The site on this target, competence protein ComFB from Chromatiales, poses a mixed chemical problem. Its helices and loops place greasy side chains beside acidic and basic ones, so a binder must cover nonpolar surface without leaving buried charges unpaired.

Target sequence: MNFDEIHNYYEQLVINYLVETAIQEHQLTDSDLIVDVACIALNRLPARYIRHDVDMAFFLTSHERLQMQHRVIQEIKTAITQVKARHAEDDLV

Starting antibody Fv: VH: EVQLQESGTELVKPGASVKISCKASGYTFTSHYMHWVKQRPEQGLEWIGYIDPEKNEGKYNEKFKVKATLTADQSSSTAYMQLNSLTSEDSAVYFCKRESSYRGRGEYWGQGTTLTVSS VL: DIELTQSPSSLSASLGGKVTITCKASQDIFINLGWYQHKPGKGPRLLIHYTRNLQPGIPSRFRGSGSGRDYSFSISNLEGGDIATYYCLQLFAGLTFGGGTKLEIK

The predicted pose of the binder on its target:
């Protein structure tokens, strides 16, 4: 019996998109804050545990996959805003 | 160690059918999907479909839905692809591929089966 | 269906050099793109997953980048063992290979 294949599909979607956009679009360079953003975003997304990534490519229509991606992006943006607000009072520019 | 052994080279006539096999060893056959890929020298790689060996259910690229039938035999740990109504366009190398494990580990390919369709 | 346009279809380069291959999707695929190496007489080999993540054992002279519809793959410090055909693959919706790029090294 092997549980190594069970994973939340959203983890890869969040991590990959966040790494792509954190610095360039949101000027977020602190790796601890980026990891905090990922955690906050994942906790706002529904659980989607699967064994086979290819199932997502075929069980979802292109429209459903786009909606899923749009929600990931929105939760990342919301999480970034929340993380920046928590650190604003300590920012003595 | 994971191994995928495909059936040998096939020479067939137009209009016939052929069944290519992929015998898996070194892992639990039902734990991973088996994919099939077509390779032609000037057209590159095309994904045909995959088989869920536990349920014996295939999913197909729409281009191949009529051409190919994917099955699996759990007792022999063997995946099969049947190609029907063969034409010269079906002459290709056909690979079976075990899906990679989570995080991309363990993608394994068969050695390829060369199919030649000629009159 | 999502189409991938891979460019160039072939290229030739010198040992120790660098090459870049591009892959353009017909729609945004949100980094859901991998890169494969295929040598004659062997099965294809996955090099890069999710645009930039190297598979175990793949040297860092292989690199991937891109977003949206536009993706790139590069090989630095070319070696004779890099002679192959390279393919992009999208897995955002369905599975589609690019047309391939034959790399020759002088």
């Amino acid at each position: 019996m092997n549980f190594d294949e069970i994973h939340n599909y959203y983890e890869q979607l969040v991590i990959n998109y966040l790494v792509e956009t954190a610095i360039q679009e949101h000027q977020l360079t602190d790796s601890d804050l980026i990891v905090d953003v990922a955690c906050i975003a994942l906790n706002r997304l529904p659980a989607r545990y699967i064994r086979h990534d290819v199932d997502m490519a075929f069980f979802l229509t292109s429209h459903e996959r786009l909606q899923m991606q749009h929600r990931v992006i929105q939760e990342i943006k919301t999480a970034i805003t929340q993380v920046k607000a928590r650190h604003a009072e300590d920012d003595l520019v | 160690e994971v191994q995928l052994q495909e059936s040998g080279t096939e020479l067939v006539k137009p209009g016939a059918s052929v069944k290519i096999s992929c015998k898996a060893s070194g892992y639990t056959f039902t734990s991973h999907y088996m994919h099939w890929v077509k390779q032609r020298p000037e057209q590159g790689l095309e994904w045909i479909g995959y088989i869920d060996p536990e349920k014996n259910e295939g999913k197909y690229n729409e281009k191949f839905k009529v051409k190919a039938t994917l099955t699996a035999d759990q007792s022999s740990s063997t995946a099969y692809m049947q190609l029907n109504s063969l034409t010269s366009e079906d002459s290709a190398v056909y690979f079976c591929k075990r899906e990679s494990s989570y995080r991309g580990r363990g993608e394994y390919w068969g050695q390829g089966t060369t199919l030649t369709v000629s009159s | 269906d999502i189409e991938l346009t891979q460019s160039p279809s072939s290229l030739s380069a010198s040992l120790g050099g660098k090459v870049t291959i591009t892959c353009k999707a017909s729609q945004d695929i949100f980094i859901n793109l991998g890169w494969y190496q295929h040598k004659p007489g062997k099965g294809p080999r996955l090099l890069i997953h999710y645009t930039r993540n190297l598979q175990p054992g793949i040297p860092s002279r292989f690199r991937g980048s891109g977003s949206g519809r536009d993706y790139s793959f590069s090989i630095s410090n070319l070696e004779g063992g890099d002679i192959a055909t390279y393919y992009c693959l999208q897995l955002f919706a369905g599975l589609t290979f690019g047309g391939g790029t034959k790399l020759e090294i002088k």

Every structure and effect below comes from a computer's prediction and rating of the interface, not from measurement. Numbering runs sequentially along each chain. Binder residues are labelled heavy-chain or light-chain, and unlabelled residues are the target's. Each round modifies the parent sequence, the best design so far.

Problem 1. Are heavy-chain Tyr50→Gln, Glu99→Asp and Tyr102→Ser, with light-chain Gly94→Ile, likely to make the binder stickier?

Solution. No, likely far less sticky, and the parent stays. The original side chains of the heavy-chain trio touch Val54 and Phe58, His52, and His7 respectively, while the glycine's backbone hydrogen-bonds to Ala57. The variant cannot be placed confidently, so its contacts are unknown.

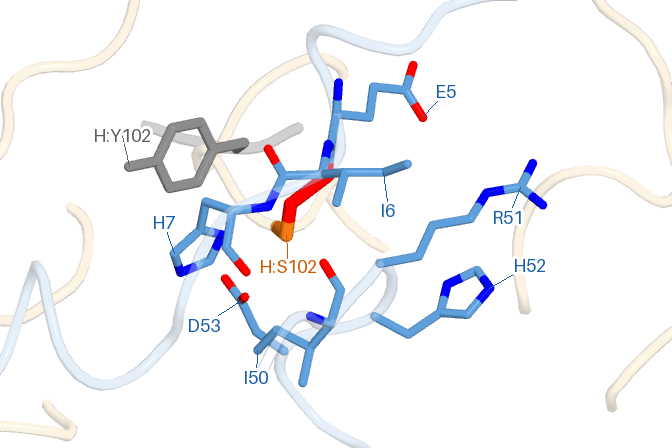
Heavy-chain Tyr102→Ser near Glu5 and His7, with the old side chain gray, the new one orange and target residues blue. Only one of the repeated predictions is pictured each time, with dashes for its possible hydrogen bonds; the text goes by what most predictions agree on, which may be fewer bonds.

Problem 2. With light-chain Phe30→Tyr and Phe92→Tyr, would you predict a stronger or weaker binder?

Solution. Neither; it is predicted to be comparable, and the parent stays. The first ring, in CDR-L1, keeps Gln69 but leaves Leu66 and Ile73. The second, in CDR-L3, leaves Leu66 but adds a backbone hydrogen bond to Arg65. Polar gains may offset lost packing.

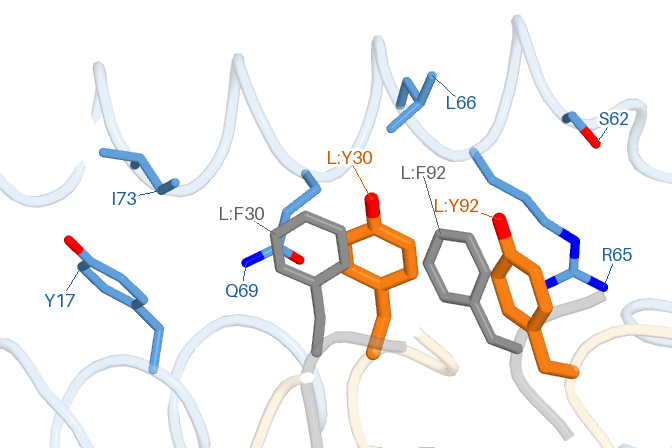
Light-chain Phe30→Tyr and Phe92→Tyr near Arg65, Leu66 and Gln69.

Problem 3. Do light-chain Leu91→Tyr and Ala93→Glu give better predicted affinity than the parent has?

Solution. Yes, better predicted affinity, and both CDR-L3 replacements carry forward. Light-chain position 91 only grazes Ala57 either way. Where alanine made little contact, glutamate hydrogen-bonds to Ser62 and forms a salt bridge with Arg65. That charge pairing is the likelier cause, though it is not tested alone.

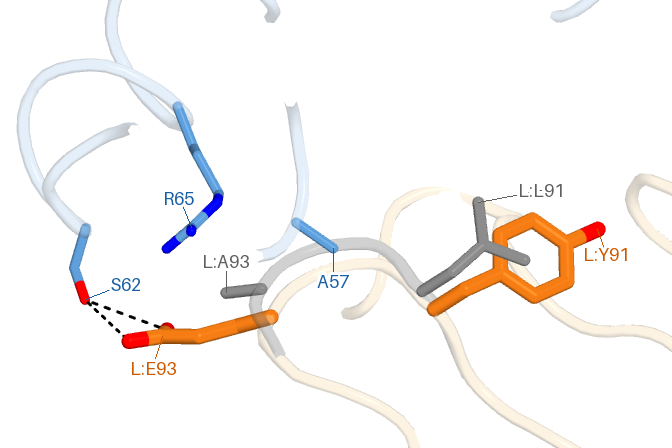
Light-chain Leu91→Tyr and Ala93→Glu near Ala57, Ser62 and Arg65.

Problem 4. Are light-chain Ile31→Val and Asn53→Thr likely to make the binder stickier?

Solution. No, likely unchanged, so neither is kept. Valine preserves the packing on Asn16 and adds Glu20, while threonine gives up only a glancing touch on Asn16.

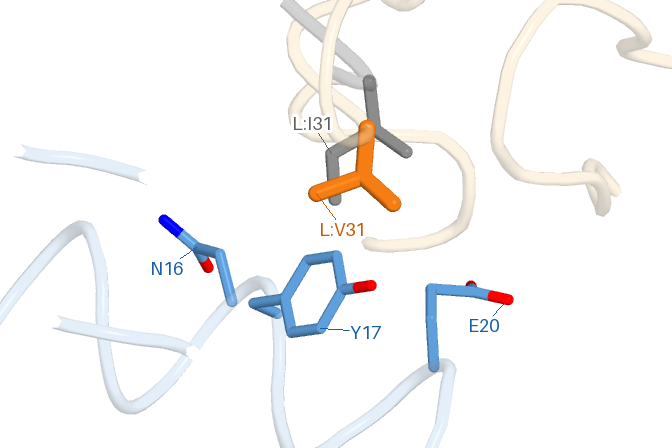
Light-chain Ile31→Val near Asn16, Tyr17 and Glu20.

Problem 5. Would heavy-chain Ser31→Asp with light-chain Asn32→His make a stronger or weaker binder?

Solution. Stronger, by prediction, and this becomes the parent. The aspartate in CDR-H1 stays peripheral, like the serine. In CDR-L1, asparagine merely brushed Tyr9 and Gln69, whereas histidine hydrogen-bonds to Tyr9 and packs against Leu13. A polar ring plausibly suits this half-polar, half-greasy spot.

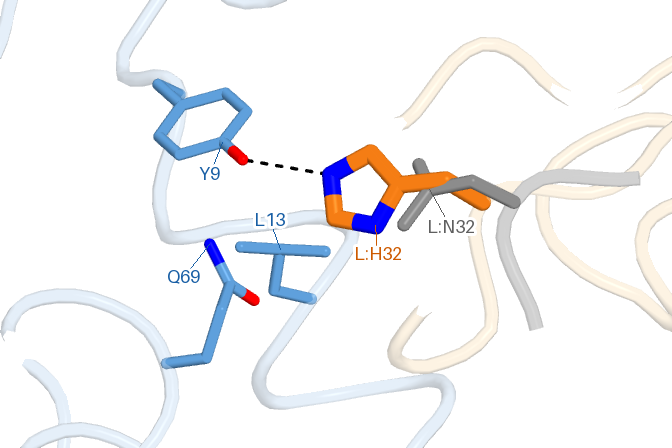
Light-chain Asn32→His near Tyr9, Leu13 and Gln69.

Problem 6. Does heavy-chain Glu54→Lys, with light-chain His32→Tyr, Gln55→Ala and Glu93→Ala, improve predicted affinity?

Solution. No, predicted affinity is far poorer, and the parent stands. Alanine at light-chain 93 forfeits the bonds to Ser62 and Arg65. Tyrosine packs on Tyr9 and Leu13 but lacks histidine's hydrogen bond. The lysine loses a faint contact with Arg51, and light-chain 55 stays clear of the target. The lost polar bonds probably matter most.

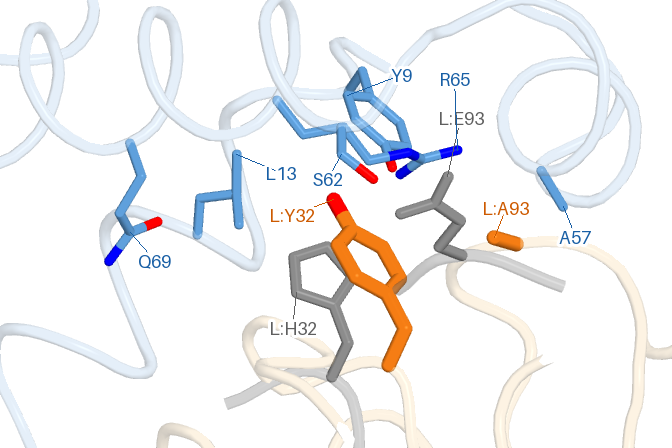
Light-chain His32→Tyr and Glu93→Ala near Tyr9, Leu13, Ser62 and Arg65.

Problem 7. Is heavy-chain Tyr33→Gln, with light-chain Tyr50→His, Thr51→Arg and Tyr91→Phe, likely to make the binder stickier?

Solution. No, likely less sticky, so all are dropped. Glutamine keeps the hydrogen bond to Asp55 but loses tyrosine's packing on His52, Val54 and Asp55. Histidine in CDR-L2 retains Gln12 but releases Leu13 and Asn16, and phenylalanine remains marginal. The arginine's new bonds to Glu20 and the Asn16 backbone apparently cannot compensate.

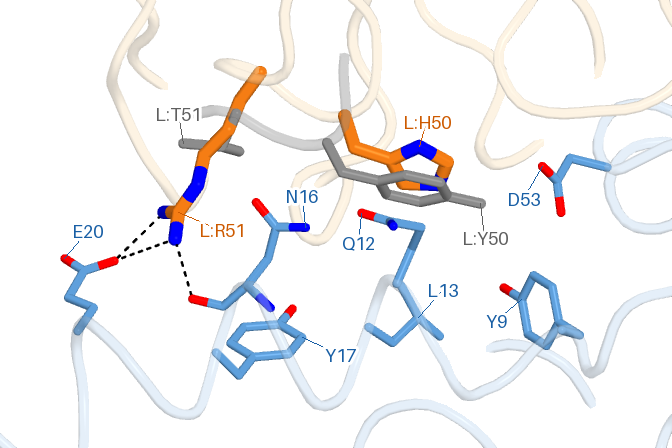
Light-chain Tyr50→His and Thr51→Arg near Gln12, Leu13, Asn16 and Glu20.

Problem 8. With heavy-chain His32→Tyr and light-chain His32→Phe, would you expect a stronger or weaker binder?

Solution. Weaker, in the model, and the parent stays. The tyrosine adds a hydrogen bond to its packing on Glu5. The phenylalanine packs against Tyr9, Leu13 and Gln69 but has no polar group for Tyr9, which makes it the likelier liability.

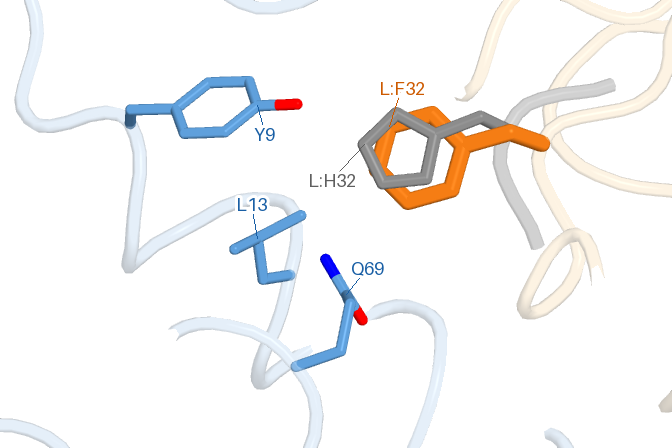
Light-chain His32→Phe near Tyr9, Leu13 and Gln69.

Problem 9. Do light-chain Ile31→Ser and Tyr50→Trp give better predicted affinity?

Solution. No, predicted affinity is about equal, and the parent remains. Serine trades packing on Leu13 and Tyr17 for a hydrogen bond to Glu20. Tryptophan keeps Gln12 and Leu13 and exchanges Asn16 for Tyr9. The trades seem to balance.

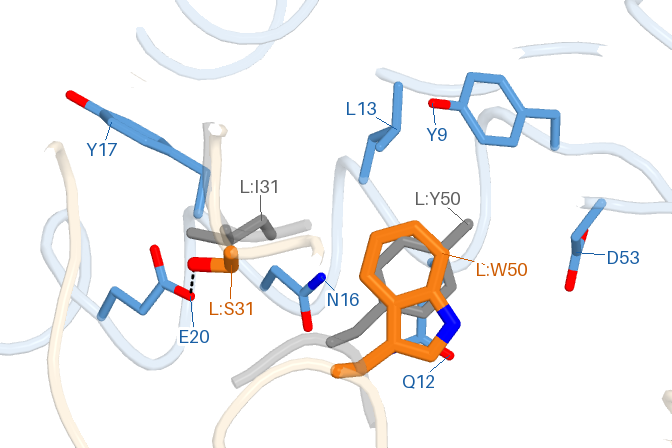
Light-chain Ile31→Ser and Tyr50→Trp near Tyr9, Leu13, Asn16 and Glu20.

Problem 10. Are heavy-chain His32→Ser and light-chain Leu95→Phe likely to make the binder stickier?

Solution. No, likely far less sticky, and both are discarded. Serine loses the packing on Glu5, and heavy-chain Tyr102 loses its bonds to Glu5 and Glu11. Phenylalanine touches Val54 and Ala57 as well as leucine's partner, Phe58, but its bulk may shift the fit.

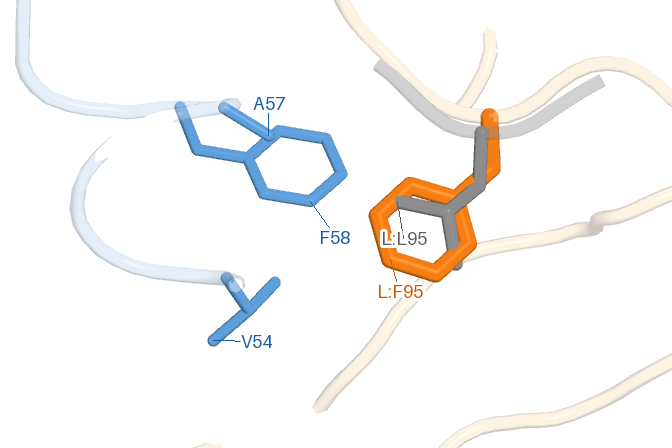
Light-chain Leu95→Phe near Val54, Ala57 and Phe58.

Problem 11. Would heavy-chain Glu99→Asn with light-chain Phe30→His make a stronger or weaker binder?

Solution. Much weaker, by prediction, so the parent stays. In CDR-H3, the shorter, neutral asparagine loses glutamate's hydrogen bond and packing with His52. Histidine hydrogen-bonds to Tyr17 and keeps Gln69, but abandons Leu66, His70 and Ile73. Either loss could be responsible.

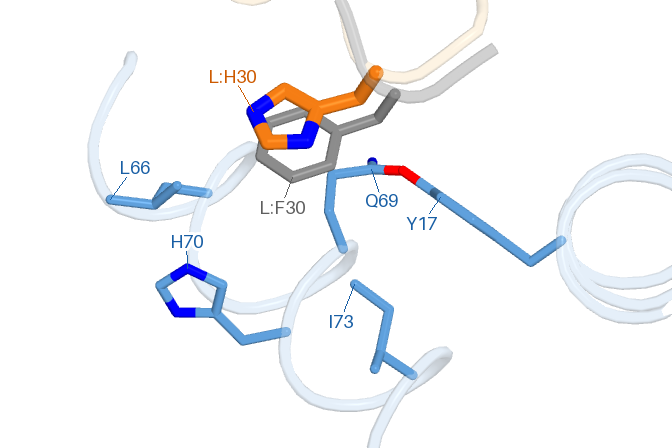
Light-chain Phe30→His near Tyr17, Leu66, Gln69 and Ile73.

Problem 12. Do heavy-chain Tyr33→His and Tyr50→Leu improve predicted affinity?

Solution. No, predicted affinity is poorer, and neither is kept. Histidine in CDR-H1 bonds to Asp55 without tyrosine's packing, as glutamine did. Leucine in CDR-H2 holds Phe58 but not Val54. Both tyrosines covered Val54, suggesting that this patch needs broad rings.

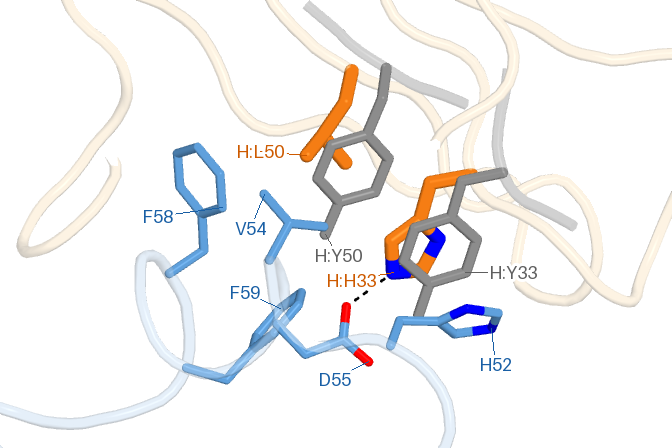
Heavy-chain Tyr33→His and Tyr50→Leu near Val54, Asp55 and Phe58.

Problem 13. Are heavy-chain His32→Tyr and Ser100→Ile, with light-chain Ile31→Val and Gln55→Leu, likely to make the binder stickier?

Solution. Yes, likely stickier, and all four carry forward. Tyrosine again adds a hydrogen bond to Glu5, while valine keeps isoleucine's contacts with Leu13, Asn16 and Tyr17. The new isoleucine and leucine make no lasting target contact. Elsewhere, heavy-chain Tyr102 bonds to Gln12, heavy-chain Arg103 to the Ile6 backbone, and light-chain Asp28 to Gln69. No single replacement earns the credit, but the result supports suspecting the phenylalanine in round 8.

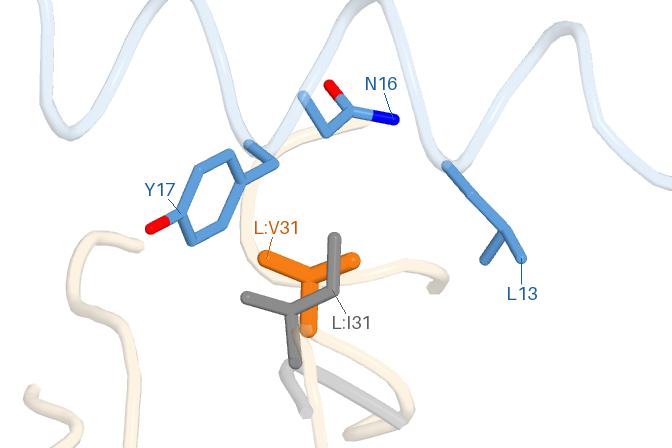
Light-chain Ile31→Val near Leu13, Asn16 and Tyr17.

Problem 14. With heavy-chain Tyr50→Asp and Tyr102→His, would you predict a stronger or weaker binder?

Solution. The prediction is weaker, and the parent stands. Aspartate loses Phe58 and only skims Val54, a nonpolar patch ill suited to a charge. Histidine in CDR-H3 keeps Glu5 and His7 but seems too short for tyrosine's hydrogen bonds to Glu11 and Gln12.

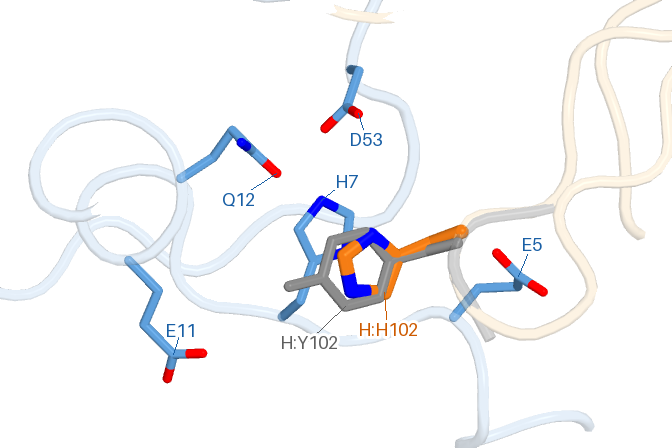
Heavy-chain Tyr102→His near Glu5, His7, Glu11 and Gln12.

Problem 15. Do heavy-chain Asp31→Tyr and Ser101→Ile give better predicted affinity?

Solution. No, poorer predicted affinity, so both are dropped. Tyrosine swaps aspartate's contacts with Asn2 for a backbone bond to Arg51. Isoleucine packs on Glu5 and Arg51 but cannot hydrogen-bond to Glu5 as serine does. Heavy-chain Tyr102 also lets go of Glu5 and Glu11, and heavy-chain Glu54 of Arg51, suggesting a disrupted polar network.

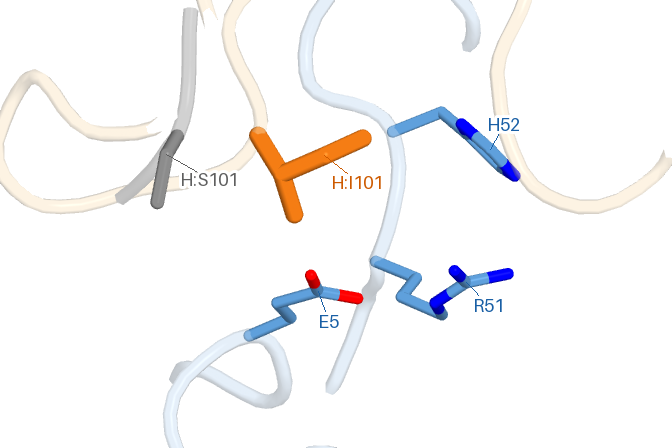
Heavy-chain Ser101→Ile near Glu5, Arg51 and His52.

Problem 16. Are light-chain Phe30→Gly and His32→Asp likely to make the binder stickier?

Solution. No, likely less sticky, and the parent stays. Glycine surrenders the ring's packing on Leu13, Tyr17, Gln69, Val72 and Ile73. Aspartate still bonds to Tyr9 and gains a salt bridge with Arg65, but leaves Leu13. Lost nonpolar contact probably outweighs the new charge pair.

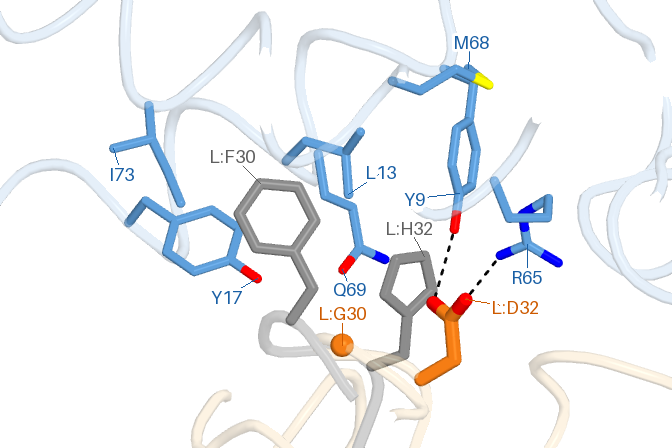
Light-chain Phe30→Gly and His32→Asp near Tyr9, Leu13, Arg65 and Ile73.

The best design overall comes from round 13 and includes the replacements of rounds 3 and 5. It has a confidently modelled interface and is predicted to bind far better than the start.

Final sequence: VH: EVQLQESGTELVKPGASVKISCKASGYTFTDYYMHWVKQRPEQGLEWIGYIDPEKNEGKYNEKFKVKATLTADQSSSTAYMQLNSLTSEDSAVYFCKREISYRGRGEYWGQGTTLTVSS VL: DIELTQSPSSLSASLGGKVTITCKASQDIFVHLGWYQHKPGKGPRLLIHYTRNLLPGIPSRFRGSGSGRDYSFSISNLEGGDIATYYCLQYFEGLTFGGGTKLEIK

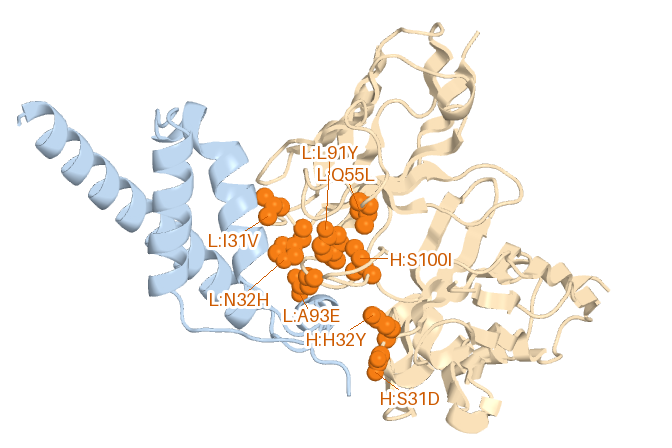
The final complex, with the target pale blue, the binder pale orange and side chains that differ from the start as orange spheres.

Because replacements come in groups, preferences at single positions are inferences. On the nonpolar patches, the predictions favor large rings: heavy-chain Tyr33 and Tyr50 over Val54 and Phe58, with light-chain Leu95 alongside, and phenylalanine or tyrosine at light-chain 30 near Gln69. Light-chain 50 accepts tyrosine or tryptophan against Leu13, and light-chain 31 tolerates smaller side chains.

On polar groups, they favor matched partners: light-chain Glu93 for Ser62 and Arg65, heavy-chain Glu99 for His52, heavy-chain Tyr32 and Ser101 for Glu5, and heavy-chain Tyr102 for Glu11 and Gln12. At light-chain 32 they favor histidine, which both bonds to Tyr9 and covers Leu13. They disfavor shrinking the contact rings, shortening the glutamates, and giving up a hydrogen bond for nonpolar bulk near Tyr9 or Glu5.